# Mutating a nanobody against a bacterial plasmid stabilization protein

The target was a bacterial plasmid stabilization protein, or possibly one domain of it: MYKVFPHKKAVKYYESLDDKTARRINKAIDAISRNPLEGLHIKRLRGTHGGKYRYAVGDLRIVYRVNSEEKTVLIEAIGPRGDIYK

The starting binder was a nanobody (VHH) of 125 residues: QVQLVESGGGVVQPGRSLRLSCAASGSNFKLLVMGWYRQAPGKQRELVASIDTGSGSTNYADSVKGRFTISRDNSKNTMYLQMNSLKPEDTAVYYCYANAEIKKGKKFSLEFHYWGQGTQVTVSS

The predicted pose of the binder on its target:
Amino acid sequence: MYKVFPHKKAVKYYESLDDKTARRINKAIDAISRNPLEGLHIKRLRGTHGGKYRYAVGDLRIVYRVNSEEKTVLIEAIGPRGDIYK
Amino acid sequence: QVQLVESGGGVVQPGRSLRLSCAASGSNFKLLVMGWYRQAPGKQRELVASIDTGSGSTNYADSVKGRFTISRDNSKNTMYLQMNSLKPEDTAVYYCYANAEIKKGKKFSLEFHYWGQGTQVTVSS
């Protein structure tokens, strides 16, 4: 399993969620920790976000980086799909 | 959210001692594990020592067993690394590490891992 590290802003957004959405994010983080590189909800990002991945949770996205050698994931942001790619 | 702040690094001669400290601060968290990693120039970050906050169980890298001791202040979210009989090979940036559960209300929590900023330890004759 991968160790998951959070950016400060990702934790702040998580803390603002209602319980139902927080449960869905918890399941998504667990899935990322088990296999961050591939899955139905996972896409590799391109362009200015090259080297990053996103995990889709309804209208929300989790944006993260992976270090496969160290088996770590950095959660850079959690937020609505329209706002997350700034 | 958790912030980790290290202190106690410095420059010392071989055979001397240093004590590193790490304070965890923030809100709505529970520490599960604390520990120390180090990274020498050109090397990967390696585990030095860890302590389970529930059981008190410790783990040490072979290279530091018998010389380094990790401990925790039960009344505070602070841990220490006592480093005795220091060698030039111990020269590295030492990072505080924590695994913490972030509380979301009564029903939900999420585990995250955290790094400190690092403190330099230099052992030279």

Residues are numbered sequentially along each chain, without an antibody numbering scheme. The site on the target spanned a strand (K3 to P6), helical residues including V11, Y14, E15, D19, R23, N26 and I29, and the loop residues L17 and E69. The nanobody met it mainly through CDR3, with additional contacts from framework residues Q1, Q44 and W115.

All structures and binding effects described here were computed, and none was measured. Each design was compared with its parent sequence, the best one found up to that point.

## 1. K103E and F108N

Together, the CDR3 mutations K103E and F108N were predicted to leave binding about the same. Binder position 103 had no stable contact with either charge. F108 had rested against the target's D19 and R23, whereas the asparagine formed a hydrogen bond to the D19 backbone. That bond may have offset the lost packing. Neither mutation was kept.

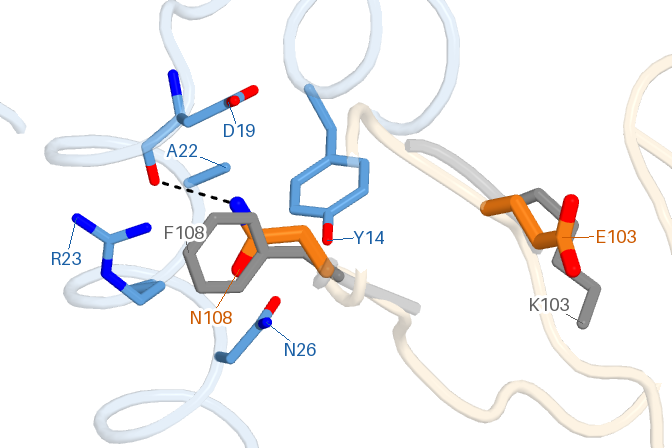
F108N and K103E near target D19, A22 and R23, with old side chains in gray, new ones in orange and target residues in blue. Dashes in these pictures mark polar contacts in a single prediction; the text follows the consensus of the predictions, so the two can differ.

## 2. H113D

H113D, in CDR3, was predicted to weaken binding. The histidine lay against target K3, V4 and F5 and made a backbone-to-backbone hydrogen bond with V4. Aspartate kept that bond and added another to the V4 backbone, but stopped packing against V4. Binder Q44 also lost its hydrogen bond to target E69. A short, charged side chain probably covered this strand less well than a ring, and H113 stayed.

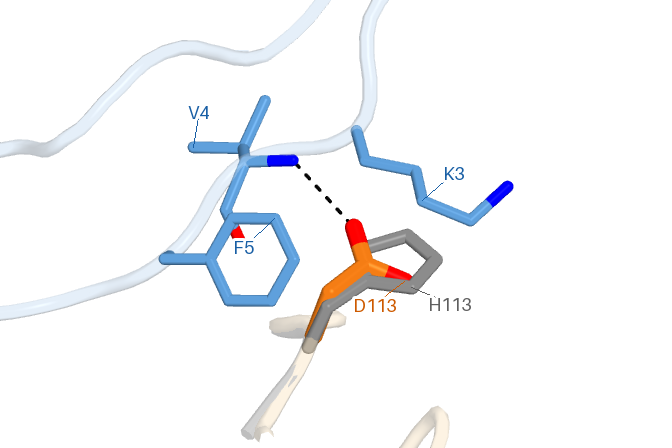
H113D beside target K3, V4 and F5.

## 3. I102Y and F108W

With I102Y and F108W in CDR3, computed binding went down sharply. Binder I102 had only grazed target V11 and E15, while F108 packed against D19 and R23. The variant could not be placed reliably on the target. Two larger rings may have crowded the helical surface, though neither could be blamed individually. Both were discarded.

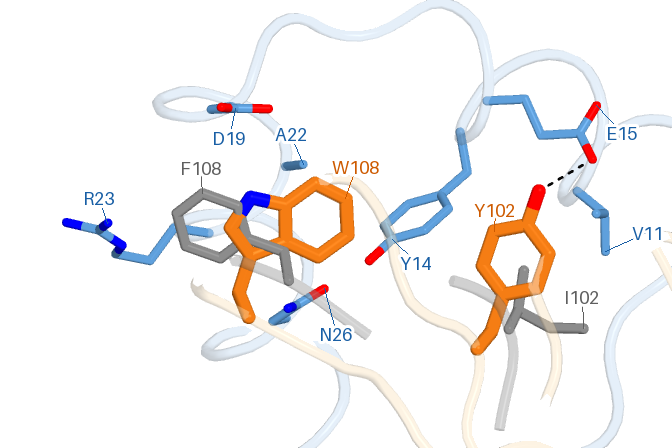
F108W and I102Y with target V11, E15, D19 and R23.

## 4. F108L

F108L on its own was expected to enhance affinity. Leucine preserved the packing against target D19 and R23 and also reached A22. A branched aliphatic side chain plausibly fitted around the small alanine better than a flat ring did. This design became the parent sequence.

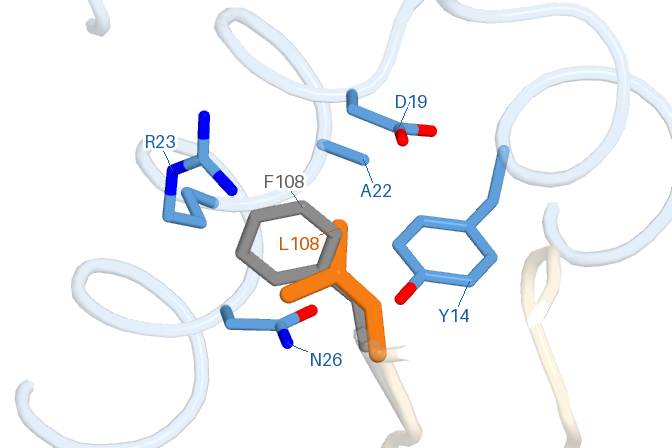
F108L next to target D19, A22 and R23.

## 5. Y114A

The CDR3 mutation Y114A was predicted to impair binding severely. The tyrosine had packed against target P6, and with alanine no trustworthy complex emerged. Aromatic rings often stack well on proline, and a methyl group would offer little of that surface. The tyrosine was retained.

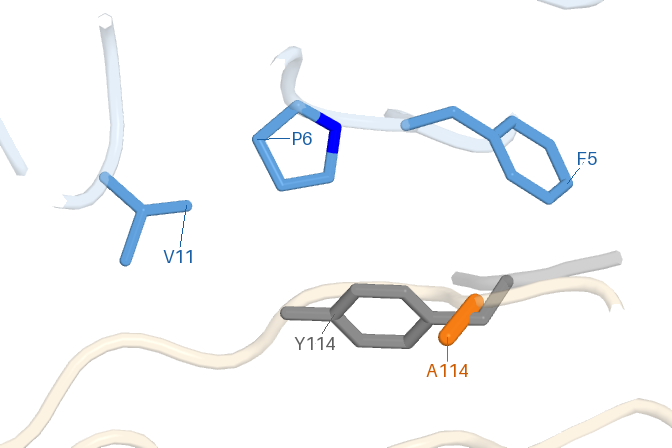
Y114A near target F5, P6 and V11.

## 6. Y114L

Y114L was expected to hurt binding considerably. Leucine lost the contact with target P6 and only brushed F5. Binder K104 gained a hydrogen bond to the target's E15 backbone but lost a salt bridge that it made with D19 in the parent sequence. Binder Q1 and Y97 also came away from target K8 and K3, respectively. Hydrophobicity alone seemed insufficient at position 114, and the mutation was dropped.

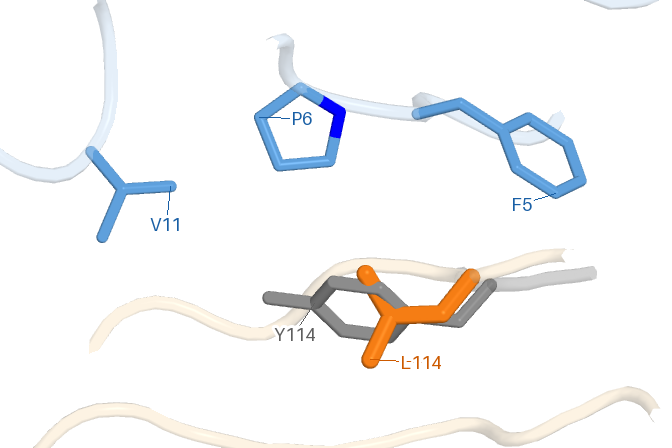
Y114L with target F5, P6 and V11.

## 7. N28D

Computed binding hardly moved with N28D, in CDR1. The asparagine had made only a glancing contact with target E15, and the aspartate made no lasting one. With so little contact to lose, this position probably contributed little. The parent sequence was unchanged.

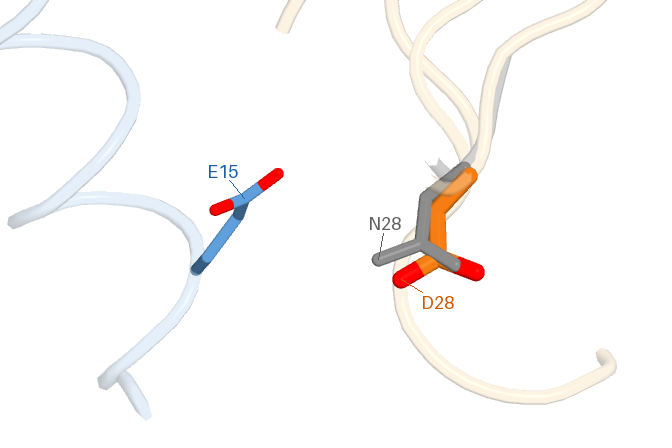
N28D and target E15.

## 8. K104W and L108Y

Combining K104W and L108Y in CDR3 was predicted to weaken binding greatly. Binder K104 had packed against target Y14, E15, L17 and A22, hydrogen-bonded to the L17 backbone and formed the salt bridge with D19. L108 had covered D19, A22 and R23. The variant's placement was too uncertain to assign new contacts. Losing the lysine's charge, adding bulk at either position, or both could have been responsible. Neither mutation was carried forward.

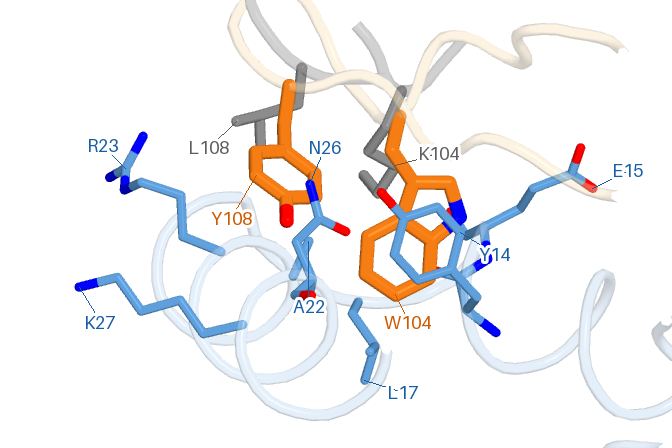
K104W and L108Y, laid onto the parent's pose, near target Y14, E15, L17, A22 and R23.

## 9. Y114D

Y114D was expected to reduce affinity substantially. It replaced the ring on target P6 with a small carboxylate, and the model settled on no dependable binding arrangement. Aspartate is poorly suited to covering a nonpolar proline, which may explain the result. Y114 remained.

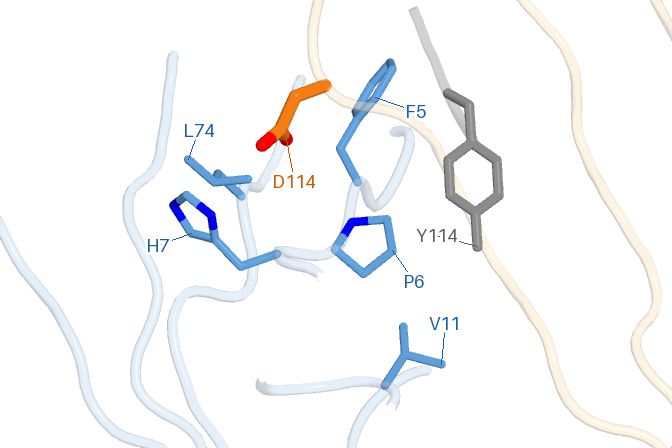
Y114D, laid onto the parent's pose, near target F5, P6 and V11.

## 10. K104T and Y114R

Computed binding fell steeply when K104T was paired with Y114R. In the parent sequence, binder K104 reached target L17 and D19, and Y114 lay on P6. Threonine lacks the lysine's length and charge, and arginine lacks the tyrosine's ring. With no reliable pose and two simultaneous changes, the loss could not be apportioned. Both were rejected.

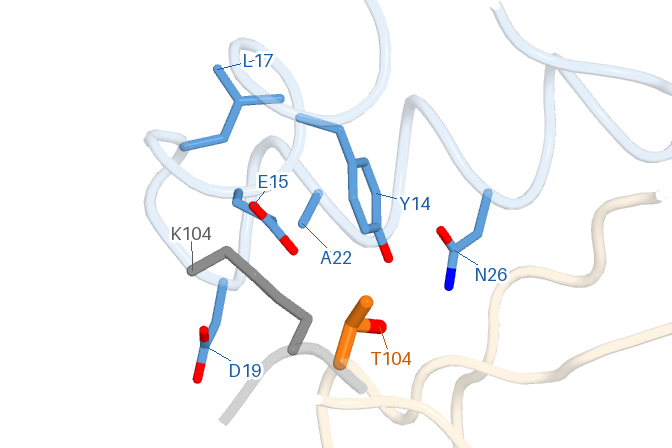
K104T, with the variant laid onto the parent's pose, among target Y14, E15, L17, D19 and A22.

## 11. K30R

K30R, in CDR1, was predicted to make little difference to binding. Neither side chain held a persistent contact with the target, so exchanging one positive residue for another presumably left the interface undisturbed. The lysine was kept.

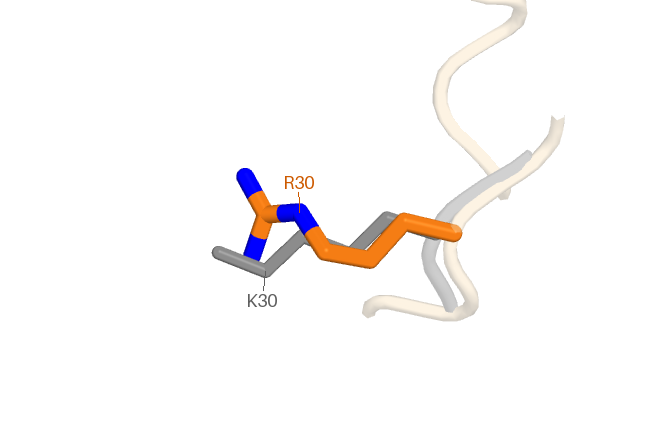
K30R, with no target residue close enough to be drawn.

## 12. G105N and L108I

The CDR3 pair G105N and L108I was predicted to strengthen binding. Binder G105 had no regular partner, whereas asparagine hydrogen-bonded to target D19, whose carboxylate can accept a bond from an amide. Isoleucine packed against D19, A22 and R23, as leucine had, while binder K104 lost contact with target Y14. The new bond, the altered branching or both may have helped, since neither mutation was tested alone. Both entered the parent sequence.

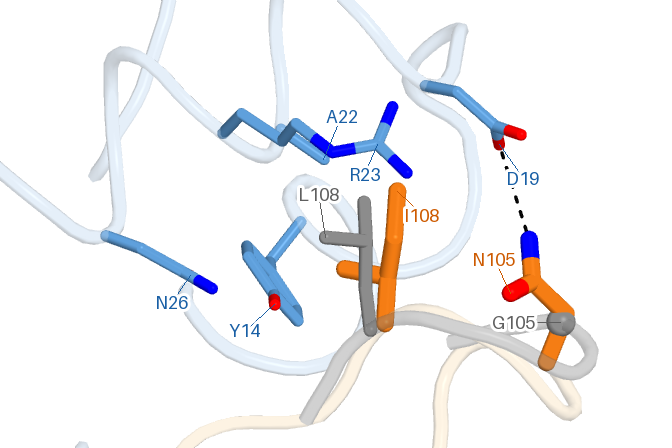
L108I and G105N beside target D19, A22 and R23.

## 13. S109L and H113F

S109L with H113F, both in CDR3, was expected to hurt binding. Binder position 109 kept its backbone hydrogen bond to target N26. Phenylalanine reproduced the histidine's packing on target K3, V4 and F5 and its backbone bond with V4. The one loss was binder Y97's contact with target K3, so the contacts did little to explain the outcome. The pair was set aside.

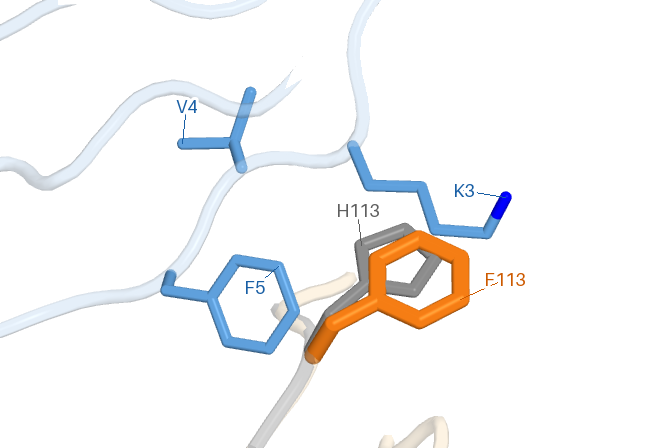
H113F against target K3, V4 and F5.

## 14. L110I

L110I, in CDR3, was predicted to improve binding. Both side chains packed against target Y14, N26 and I29, but with isoleucine present, binder K104 regained its contact with Y14. Isoleucine branches closer to the backbone, which may have suited this largely hydrophobic patch or steadied the loop. The mutation was carried into the parent sequence.

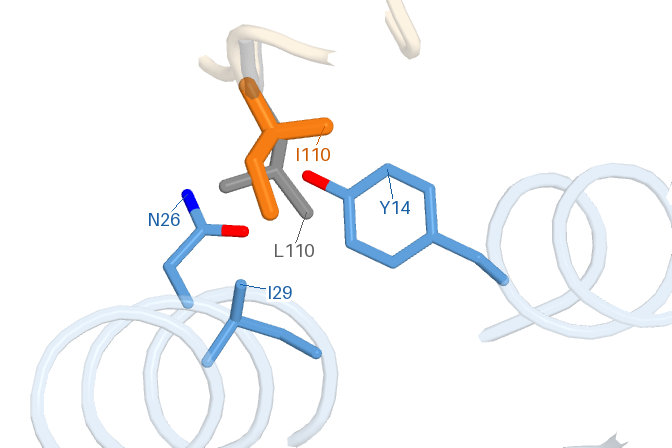
L110I among target Y14, N26 and I29.

## 15. Y114R

Y114R alone was predicted to impair binding heavily. Arginine hydrogen-bonded to the backbone of target P6 but no longer packed against that residue. Binder R45 gained a backbone hydrogen bond to target E70, and binder Y97 gained contact with target F5. These additions apparently could not replace the ring on the proline, and Y114 was kept. The result also suggested that Y114R could have accounted for the loss in design 10.

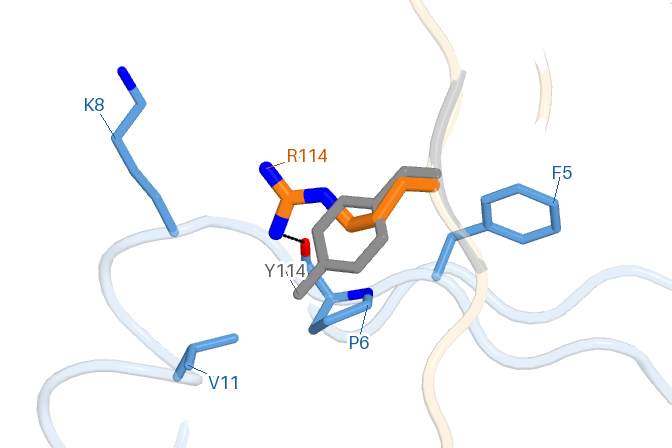
Y114R near target F5, P6, K8 and V11.

## 16. K107R

K107R, in CDR3, was expected to leave affinity essentially unchanged. The lysine had only skimmed target R23, while arginine formed a salt bridge with target D19. Binder K104 and N105 already engaged D19 in the parent sequence, so another partner may have added little. The mutation was not adopted.

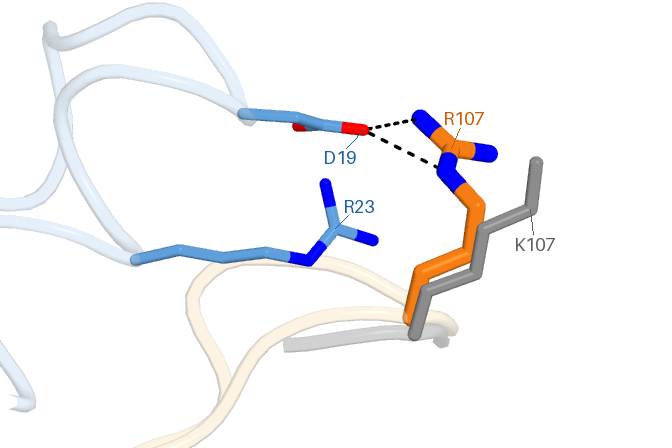
K107R with target D19 and R23.

## The final design

Design 14 was the best overall, with this sequence: QVQLVESGGGVVQPGRSLRLSCAASGSNFKLLVMGWYRQAPGKQRELVASIDTGSGSTNYADSVKGRFTISRDNSKNTMYLQMNSLKPEDTAVYYCYANAEIKKNKKISIEFHYWGQGTQVTVSS

It differed from the start by G105N, F108I and L110I. It was predicted to bind much more strongly, and its interface was modelled with confidence.

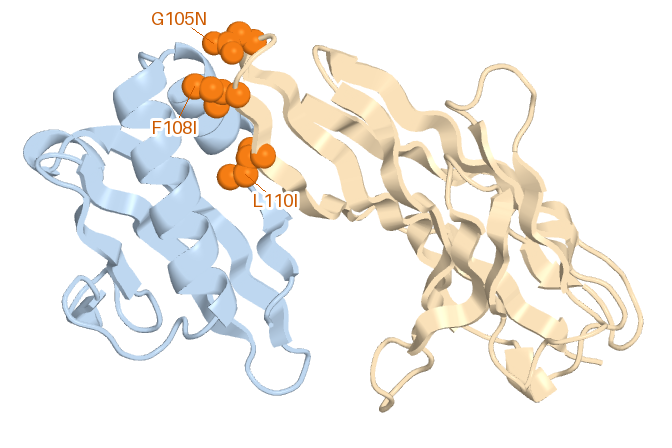
The whole final complex, with the target in pale blue, the binder in pale orange and the side chains that differ from the start as orange spheres.

## What this target wants from a binder

Along the target's strand, the predictions favored keeping binder Y114 on P6. Alanine, leucine, aspartate and arginine each caused a large predicted loss, which pointed to a need for the ring, although no other aromatic was tried. They also favored H113 over aspartate for covering target K3 to F5. Binder F112, against target V4, P6, V11 and I29, and W115, against F5, added aromatic packing but were never mutated.

On the helical surface, the predictions favored medium-sized, branched aliphatic side chains: leucine or isoleucine at binder position 108, over target D19, A22 and R23, and isoleucine at 110, against Y14, N26 and I29. The best design met target D19 with a lysine at 104 and an asparagine at 105, though neither contribution was isolated.

The predictions argued against replacing Y114 with a nonaromatic residue, introducing pairs of bulky aromatics at 108 and either 102 or 104, and combining S109L with H113F. Changes at peripheral binder positions 28, 30 and 107 offered little, and an extra hydrogen bond or salt bridge did not by itself ensure better computed binding.